Nanobody edits against a Sinomonas NIPSNAP domain-containing protein

The site on this NIPSNAP domain-containing protein from Sinomonas posed a problem of mixed chemistry. Its mostly helical surface carried charges of both signs among small and nonpolar residues, and a nanobody covering it had to make up for the water it displaced. The structures and outcomes described here were computed, and none was measured.

Target sequence: MYRLRAVCIVQYGKFREFAGLAKRISDVCEAKGWAKPRLLVPTAGANNEAVLEFEYPDLATLEAENRSQMTDPEFMGPYRESAAYIYPQTARTEIYEDAFDIA

Starting nanobody: QVQLVESGGGLVQAGGSLRLSCGASGTIESFVAVGWYRQASGKQRELVASIYSDGTLVYADSVKGRFTISRDNAKNTVYLQMNSLKPEDTAVYYCKATDFEGYHEVDYWGQGTQVTVSS

The two are predicted to dock like this:
Amino acid sequence: MYRLRAVCIVQYGKFREFAGLAKRISDVCEAKGWAKPRLLVPTAGANNEAVLEFEYPDLATLEAENRSQMTDPEFMGPYRESAAYIYPQTARTEIYEDAFDIA
Amino acid sequence: QVQLVESGGGLVQAGGSLRLSCGASGTIESFVAVGWYRQASGKQRELVASIYSDGTLVYADSVKGRFTISRDNAKNTVYLQMNSLKPEDTAVYYCKATDFEGYHEVDYWGQGTQVTVSS
């Protein structure tokens, strides 16, 4: 199992707007048959941090869906709009593999 | 205490049209999103269309060009206009309103309205 995490810090007072865009990204993913993200926030950790996490069975699926998403205006629209509600210098993408599933 | 009430379902012949309505007890445009979902017998509930507080729309690919979601804020109602209906559109249609309490998604569901499309 592979996990792609889009991590950022949301501006104070802007979580509702950010979450609305994250919900729209999730709905677009469902409409297109792509992996749906989960929105994670820390119970303990960095204040106002938000994580959109996608799960994939393998890297080939991750790469194919990422490529399709980056060229899809319905996905990229809310993705670009979210920049207004975060601190852009905090945005990063991380990819993890589940340690117990390593063959 | 948000209540959602769907109406407009029924039996229709293939190629026909129906308009579903979702009335809300709260202010409909204050939700993050209001959308229509459907569940065919033996299948999982799936997104049909959503309208967001800013007026942005999302449609499932299977209904694009045939279905139109809209909102009338004065009537506190979200509509789903369903044209060129196919037997595959047969399902129970549910209205869903989504909001957030702090970091947690809160979903409100209507009880559903049956749409049956005969060939």

Residues are numbered sequentially along each chain, without an antibody numbering scheme. All edits were to the nanobody, and each candidate was made from and compared with the parent, the best design up to that point.

The first candidate combined F31L and V32R in CDR1. Phe31 had grazed the target's Arg16, and Val32 had grazed Arg16 and Gly20. It ranked worse than the parent. No reliable pose emerged, but an arginine so near the target's Arg16 may have been repelled.

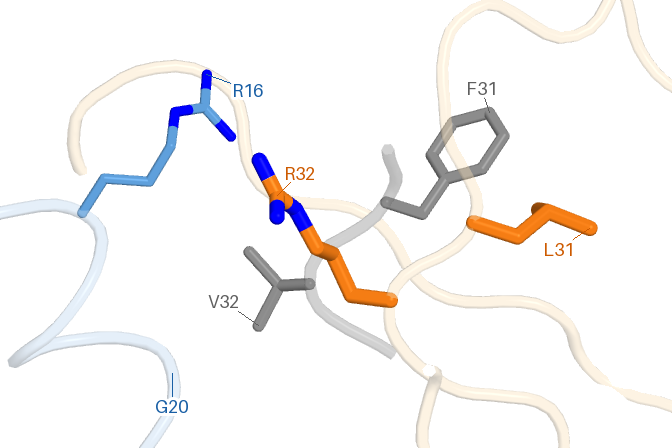
V32R and F31L near the target's Arg16 and Gly20, with old side chains gray, new ones orange and target residues blue. These views use one predicted model apiece and draw its polar contacts as dashes; some don't hold up in repeat predictions, and the text doesn't count them.

D54N removed a charge from CDR2, where Asp54 had formed a salt bridge with the target's Arg24 while lying near its like-charged Glu81. The ranking was essentially unchanged, and the parent stayed. Asn54 only brushed both residues, so the lost attraction and the relieved repulsion may have cancelled.

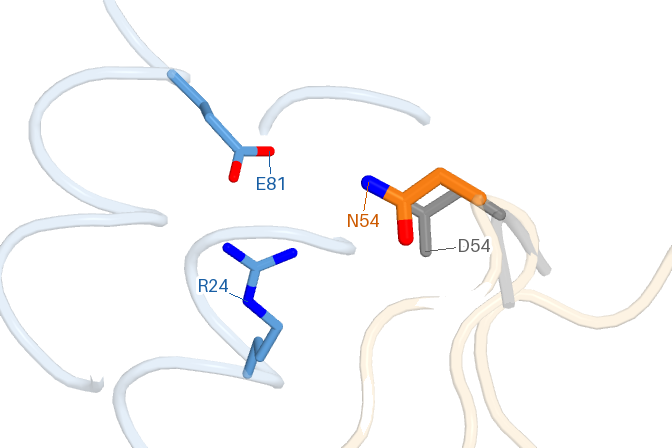
D54N with the target's Arg24 and Glu81.

F100Y added a hydroxyl to the CDR3 ring that rested on the target's Ala19. This candidate ranked worse. Its placement was uncertain, though a hydroxyl could be costly to bury against alanine, whose side chain offers no hydrogen bond.

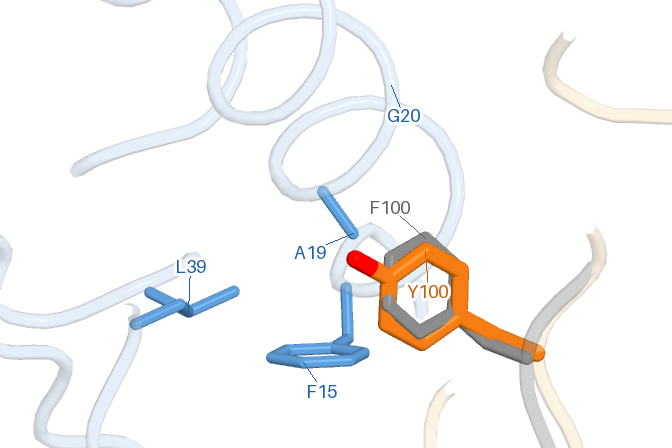
F100Y with the target's Phe15, Ala19, Gly20 and Leu39.

V58P in CDR2 came with G102D in CDR3. Val58 had lain against the target's Asp27 and Val28, while Gly102 just reached its Phe15. The pair ranked worse and gave no dependable structure. Proline may have distorted the strand, or aspartate may have been ill suited to an aromatic neighbor.

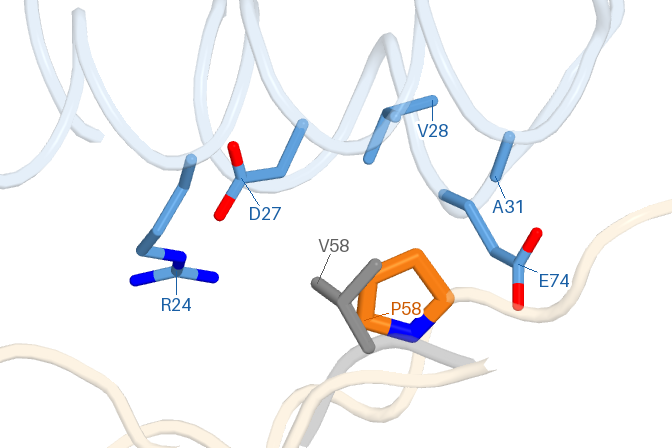
V58P with the target's Arg24, Asp27, Val28, Ala31 and Glu74.

F100P and Y103F changed two CDR3 rings, the first covering the target's Ala19 and the second its Phe15 and Val41. The result ranked below the parent, with no trustworthy pose. Proline probably covered less surface and constrained the loop, although the missing tyrosine hydroxyl could also have mattered.

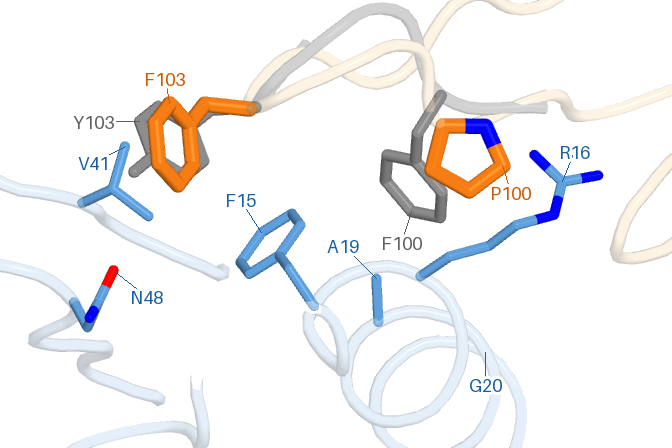
Y103F and F100P with the target's Phe15, Arg16, Ala19, Gly20, Val41 and Asn48.

A33V enlarged a CDR1 residue that had made no consistent contact with the target. It ranked better and became the parent. Val33 packed against the target's Lys23, and the nanobody's Tyr52 gained hydrogen bonds to the backbone of Lys23 and Arg24. Meanwhile Thr98 lost its contact with Lys23, and Asp54 no longer sat close to Glu81. Valine probably filled a gap beside the lysine's hydrocarbon stem.

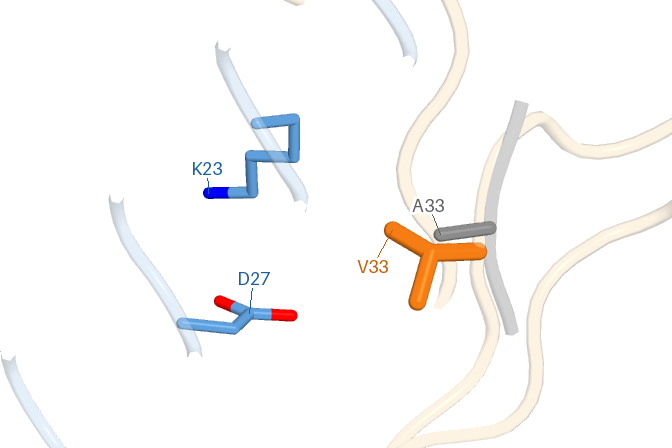
A33V with the target's Lys23 and Asp27.

V58G was paired with D99E. Val58 had covered the target's Asp27 and Val28, and Asp99 in CDR3 had formed a salt bridge with its Arg16. This candidate ranked far worse. It could not be placed with confidence, but glycine would have given up the valine's packing and loosened the backbone.

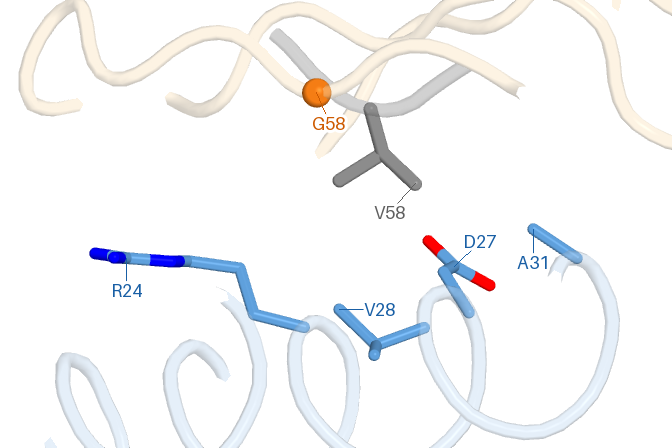
V58G with the target's Arg24, Asp27, Val28 and Ala31.

D99E was then tried alone, lengthening the acid that paired with the target's Arg16. It ranked worse, again without a reliable pose. Since the charge was kept, the salt bridge may have depended on aspartate's shorter reach. The steeper fall of the preceding pair suggested that removing Val58 had carried its own cost.

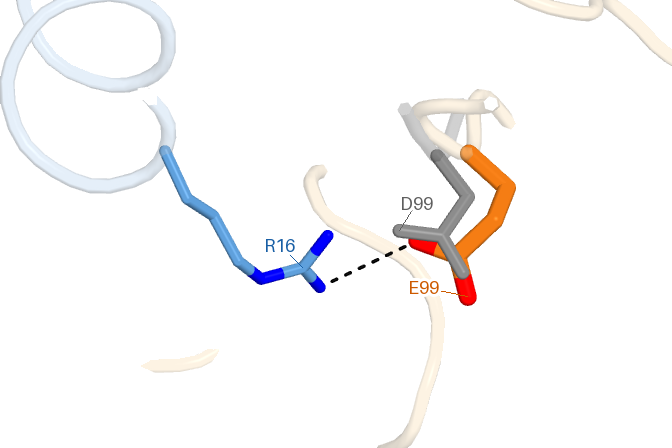
D99E with the target's Arg16.

F100W put a larger ring in place of the phenylalanine on the target's Ala19. The ranking was far worse. No firm pose was available to show why, but the indole may have been too bulky to lie against the helix.

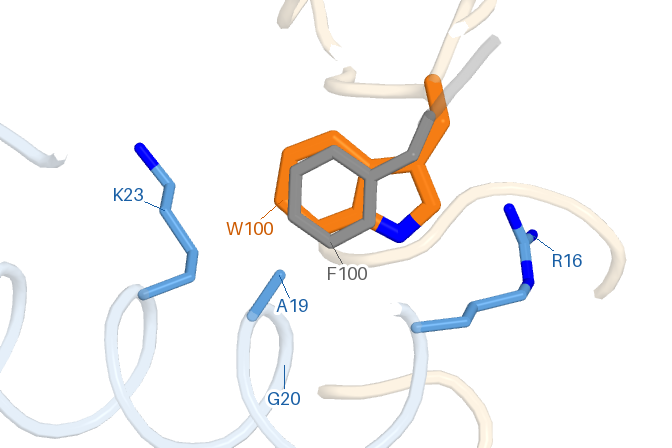
F100W with the target's Arg16, Ala19, Gly20 and Lys23.

V32Q and V33K made two CDR1 positions polar. Val32 had lightly touched the target's Arg16 and Gly20, and Val33 had leaned on its Lys23. Together they ranked far worse, leaving the pose unresolved. Lys33 would plausibly have traded nonpolar packing for repulsion from Lys23, though the glutamine may have shared the blame.

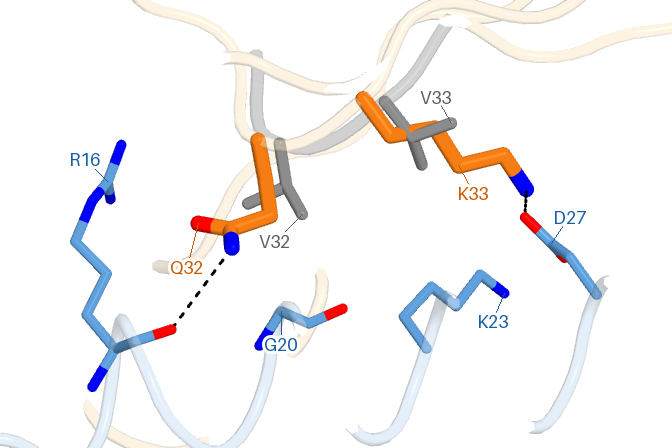
V33K and V32Q with the target's Arg16, Gly20, Lys23 and Asp27.

S50N and T56V altered two CDR2 hydroxyls. Ser50 had hydrogen-bonded to the target's Asp27, while Thr56 had both hydrogen-bonded to and packed against its Arg24. The candidate ranked worse and lacked a dependable pose. Valine could not have kept the threonine's bond, and asparagine may have been too long to reproduce the serine's.

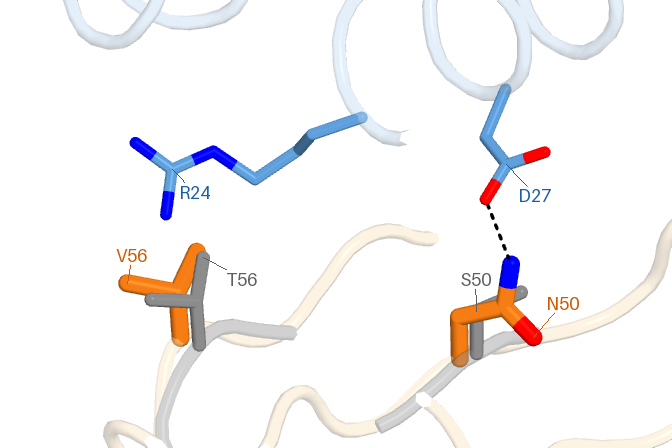
T56V and S50N with the target's Arg24 and Asp27.

F31L returned, this time with Y52F in CDR2. Phe31 had no steady target contact in this parent. Tyr52 had packed on the target's Lys23 and Arg24 and hydrogen-bonded to their backbone and to Asp27. The pair ranked far better, and both edits were carried forward. Phe52 lay against all three residues without those bonds, while Leu31 made no lasting contact. The hydroxyl may have cost more to bury than its bonds repaid, but neither edit was tested alone, and leucine could have helped by reshaping CDR1.

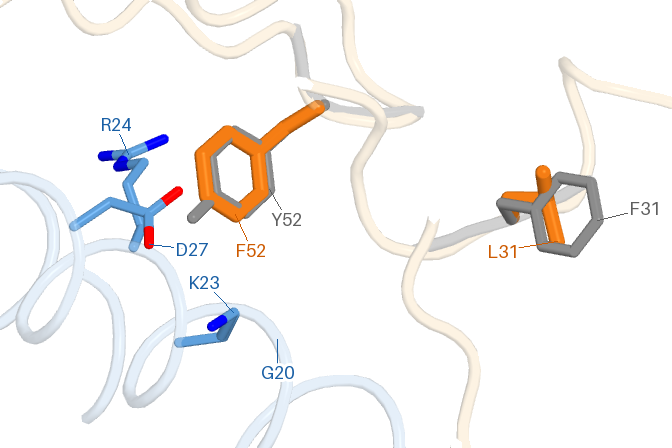
Y52F and F31L with the target's Gly20, Lys23, Arg24 and Asp27.

V33W and F100E replaced the valine on the target's Lys23 and the phenylalanine that now spanned its Ala19 and Gly20. This combination ranked far worse and yielded no credible pose. Tryptophan may have overfilled a space that suited valine, and glutamate would have put a charge on a nonpolar patch.

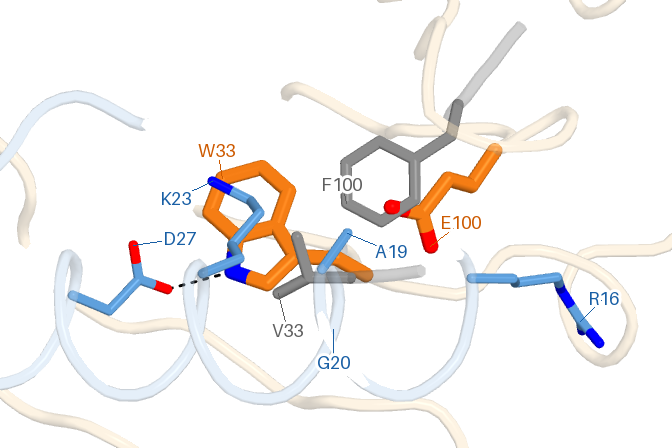
F100E and V33W with the target's Arg16, Ala19, Gly20, Lys23 and Asp27.

Y59F in CDR2 accompanied F100L. Tyr59 had skimmed the target's Ala31, and Phe100 had covered Ala19 and Gly20. The candidate ranked below the parent. Phe59 still skimmed Ala31, Leu100 packed on Arg16 and Ala19, and the nanobody's Val32 gained contact with Lys23. Branched leucine perhaps covered the glycine less well than a flat ring, although Y59F could have contributed.

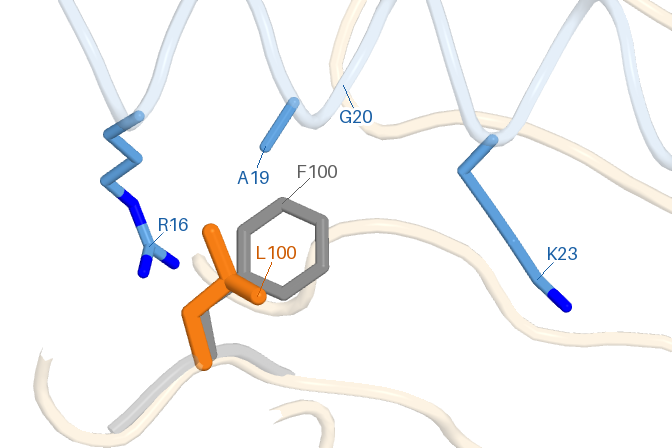
F100L with the target's Arg16, Ala19, Gly20 and Lys23.

D54Y and E105V removed two acids. Asp54 had paired with the target's Arg24 and was again near Glu81, while Glu105 in CDR3 had formed a salt bridge with Lys23. The ranking was far worse, and the pose uncertain. Because neutralizing Asp54 had been tolerated earlier, tyrosine's bulk or the loss of the Glu105 bridge seemed the likelier cause.

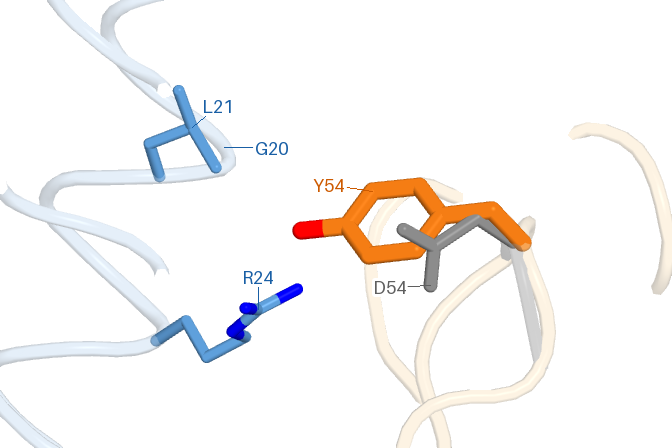
D54Y with the target's Gly20, Leu21 and Arg24.

D54N was revisited alongside L57P in CDR2. Asp54 had bridged to the target's Arg24 close to Glu81, and Leu57 had no regular target contact. This candidate ranked better and became the parent. Asn54 only grazed Arg24, and Pro57 made no steady contact. Elsewhere in the nanobody, Val32 gained packing on Lys23 and Thr56 lost its hydrogen bond to Arg24. These contacts did not clearly explain the gain. Proline may have stiffened the loop, since D54N alone had made little difference, but that test had used an earlier parent.

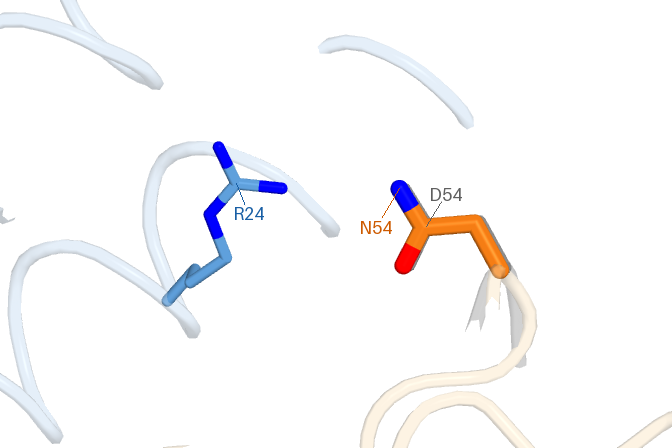
D54N with the target's Arg24.

V32F and Y103L changed the CDR1 valine now resting on the target's Lys23 and the CDR3 tyrosine on its Phe15 and Val41. They ranked far worse. Phe32 touched Gly20 as well as Lys23, Leu103 kept only Phe15, and the nanobody's Phe100 lost Gly20. The new ring may have crowded Phe100 aside, while leucine seemed too short to reach Val41.

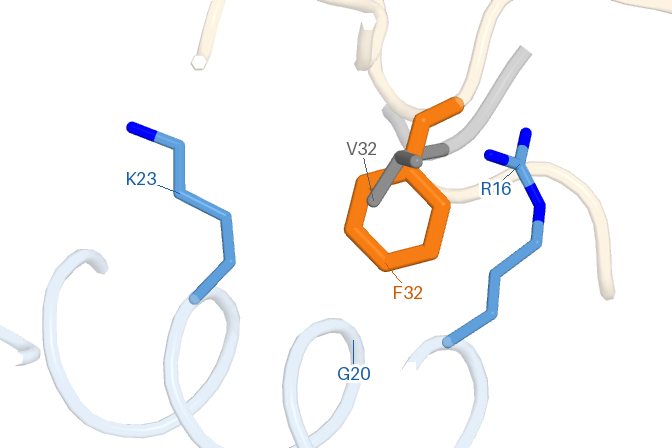
V32F with the target's Arg16, Gly20 and Lys23.

F100H placed a smaller, polar ring where phenylalanine had covered the target's Ala19 and Gly20. It ranked far worse than the parent. His100 retained only Ala19, and the nanobody's Thr98 lost the contact with Lys23 that it had regained. Histidine probably covered less of the patch and was harder to strip of water.

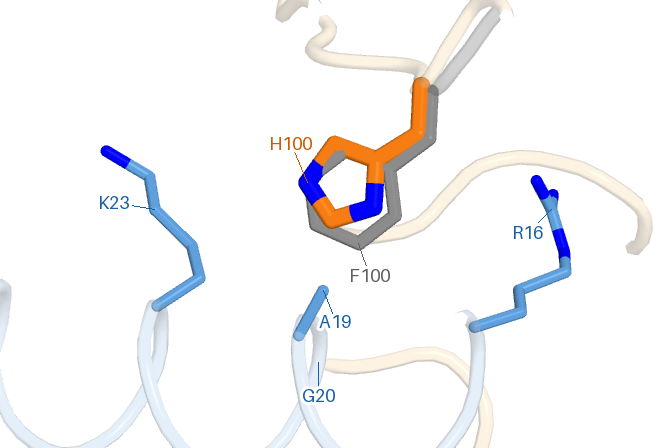
F100H with the target's Arg16, Ala19, Gly20 and Lys23.

The best design was therefore the parent carrying F31L, A33V, Y52F, D54N and L57P. It ranked far better than the starting nanobody, and its interface was predicted with confidence.

Final nanobody: QVQLVESGGGLVQAGGSLRLSCGASGTIESLVVVGWYRQASGKQRELVASIFSNGTPVYADSVKGRFTISRDNAKNTVYLQMNSLKPEDTAVYYCKATDFEGYHEVDYWGQGTQVTVSS

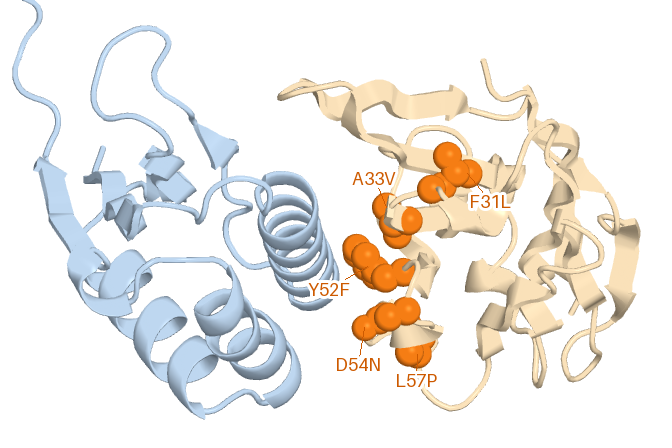
The final complex, with the target pale blue, the nanobody pale orange and the side chains that differ from the start as orange spheres.

The predictions favored nonpolar packing along the target's helix, including the stems of its charged residues. On the nanobody, that meant compact valines at 32 and 33 against Lys23, Phe52 across Lys23, Arg24 and Asp27, and Val58 over Asp27 and Val28. Phe100 suited Ala19 and Gly20, and every candidate that replaced it ranked worse. Tyr103 spanned Phe15 and Val41, with framework Leu47 covering Asp27 and Glu30.

The favored polar contacts joined the nanobody's Asp99 and Ser30 backbone to the target's Arg16, Glu105 to Lys23, Ser50 to Asp27, and Lys64 to Glu74. The salt bridge from position 54 to Arg24 appeared dispensable. Leu31 and Pro57 were retained without steady target contacts or separate evidence of benefit.

The predictions argued against lengthening Asp99 or making position 100 larger or more polar. Less certainly, because those edits came in pairs, they also disfavored positive charge or large rings at 32 and 33, glycine or proline at 58, and shortening Tyr103.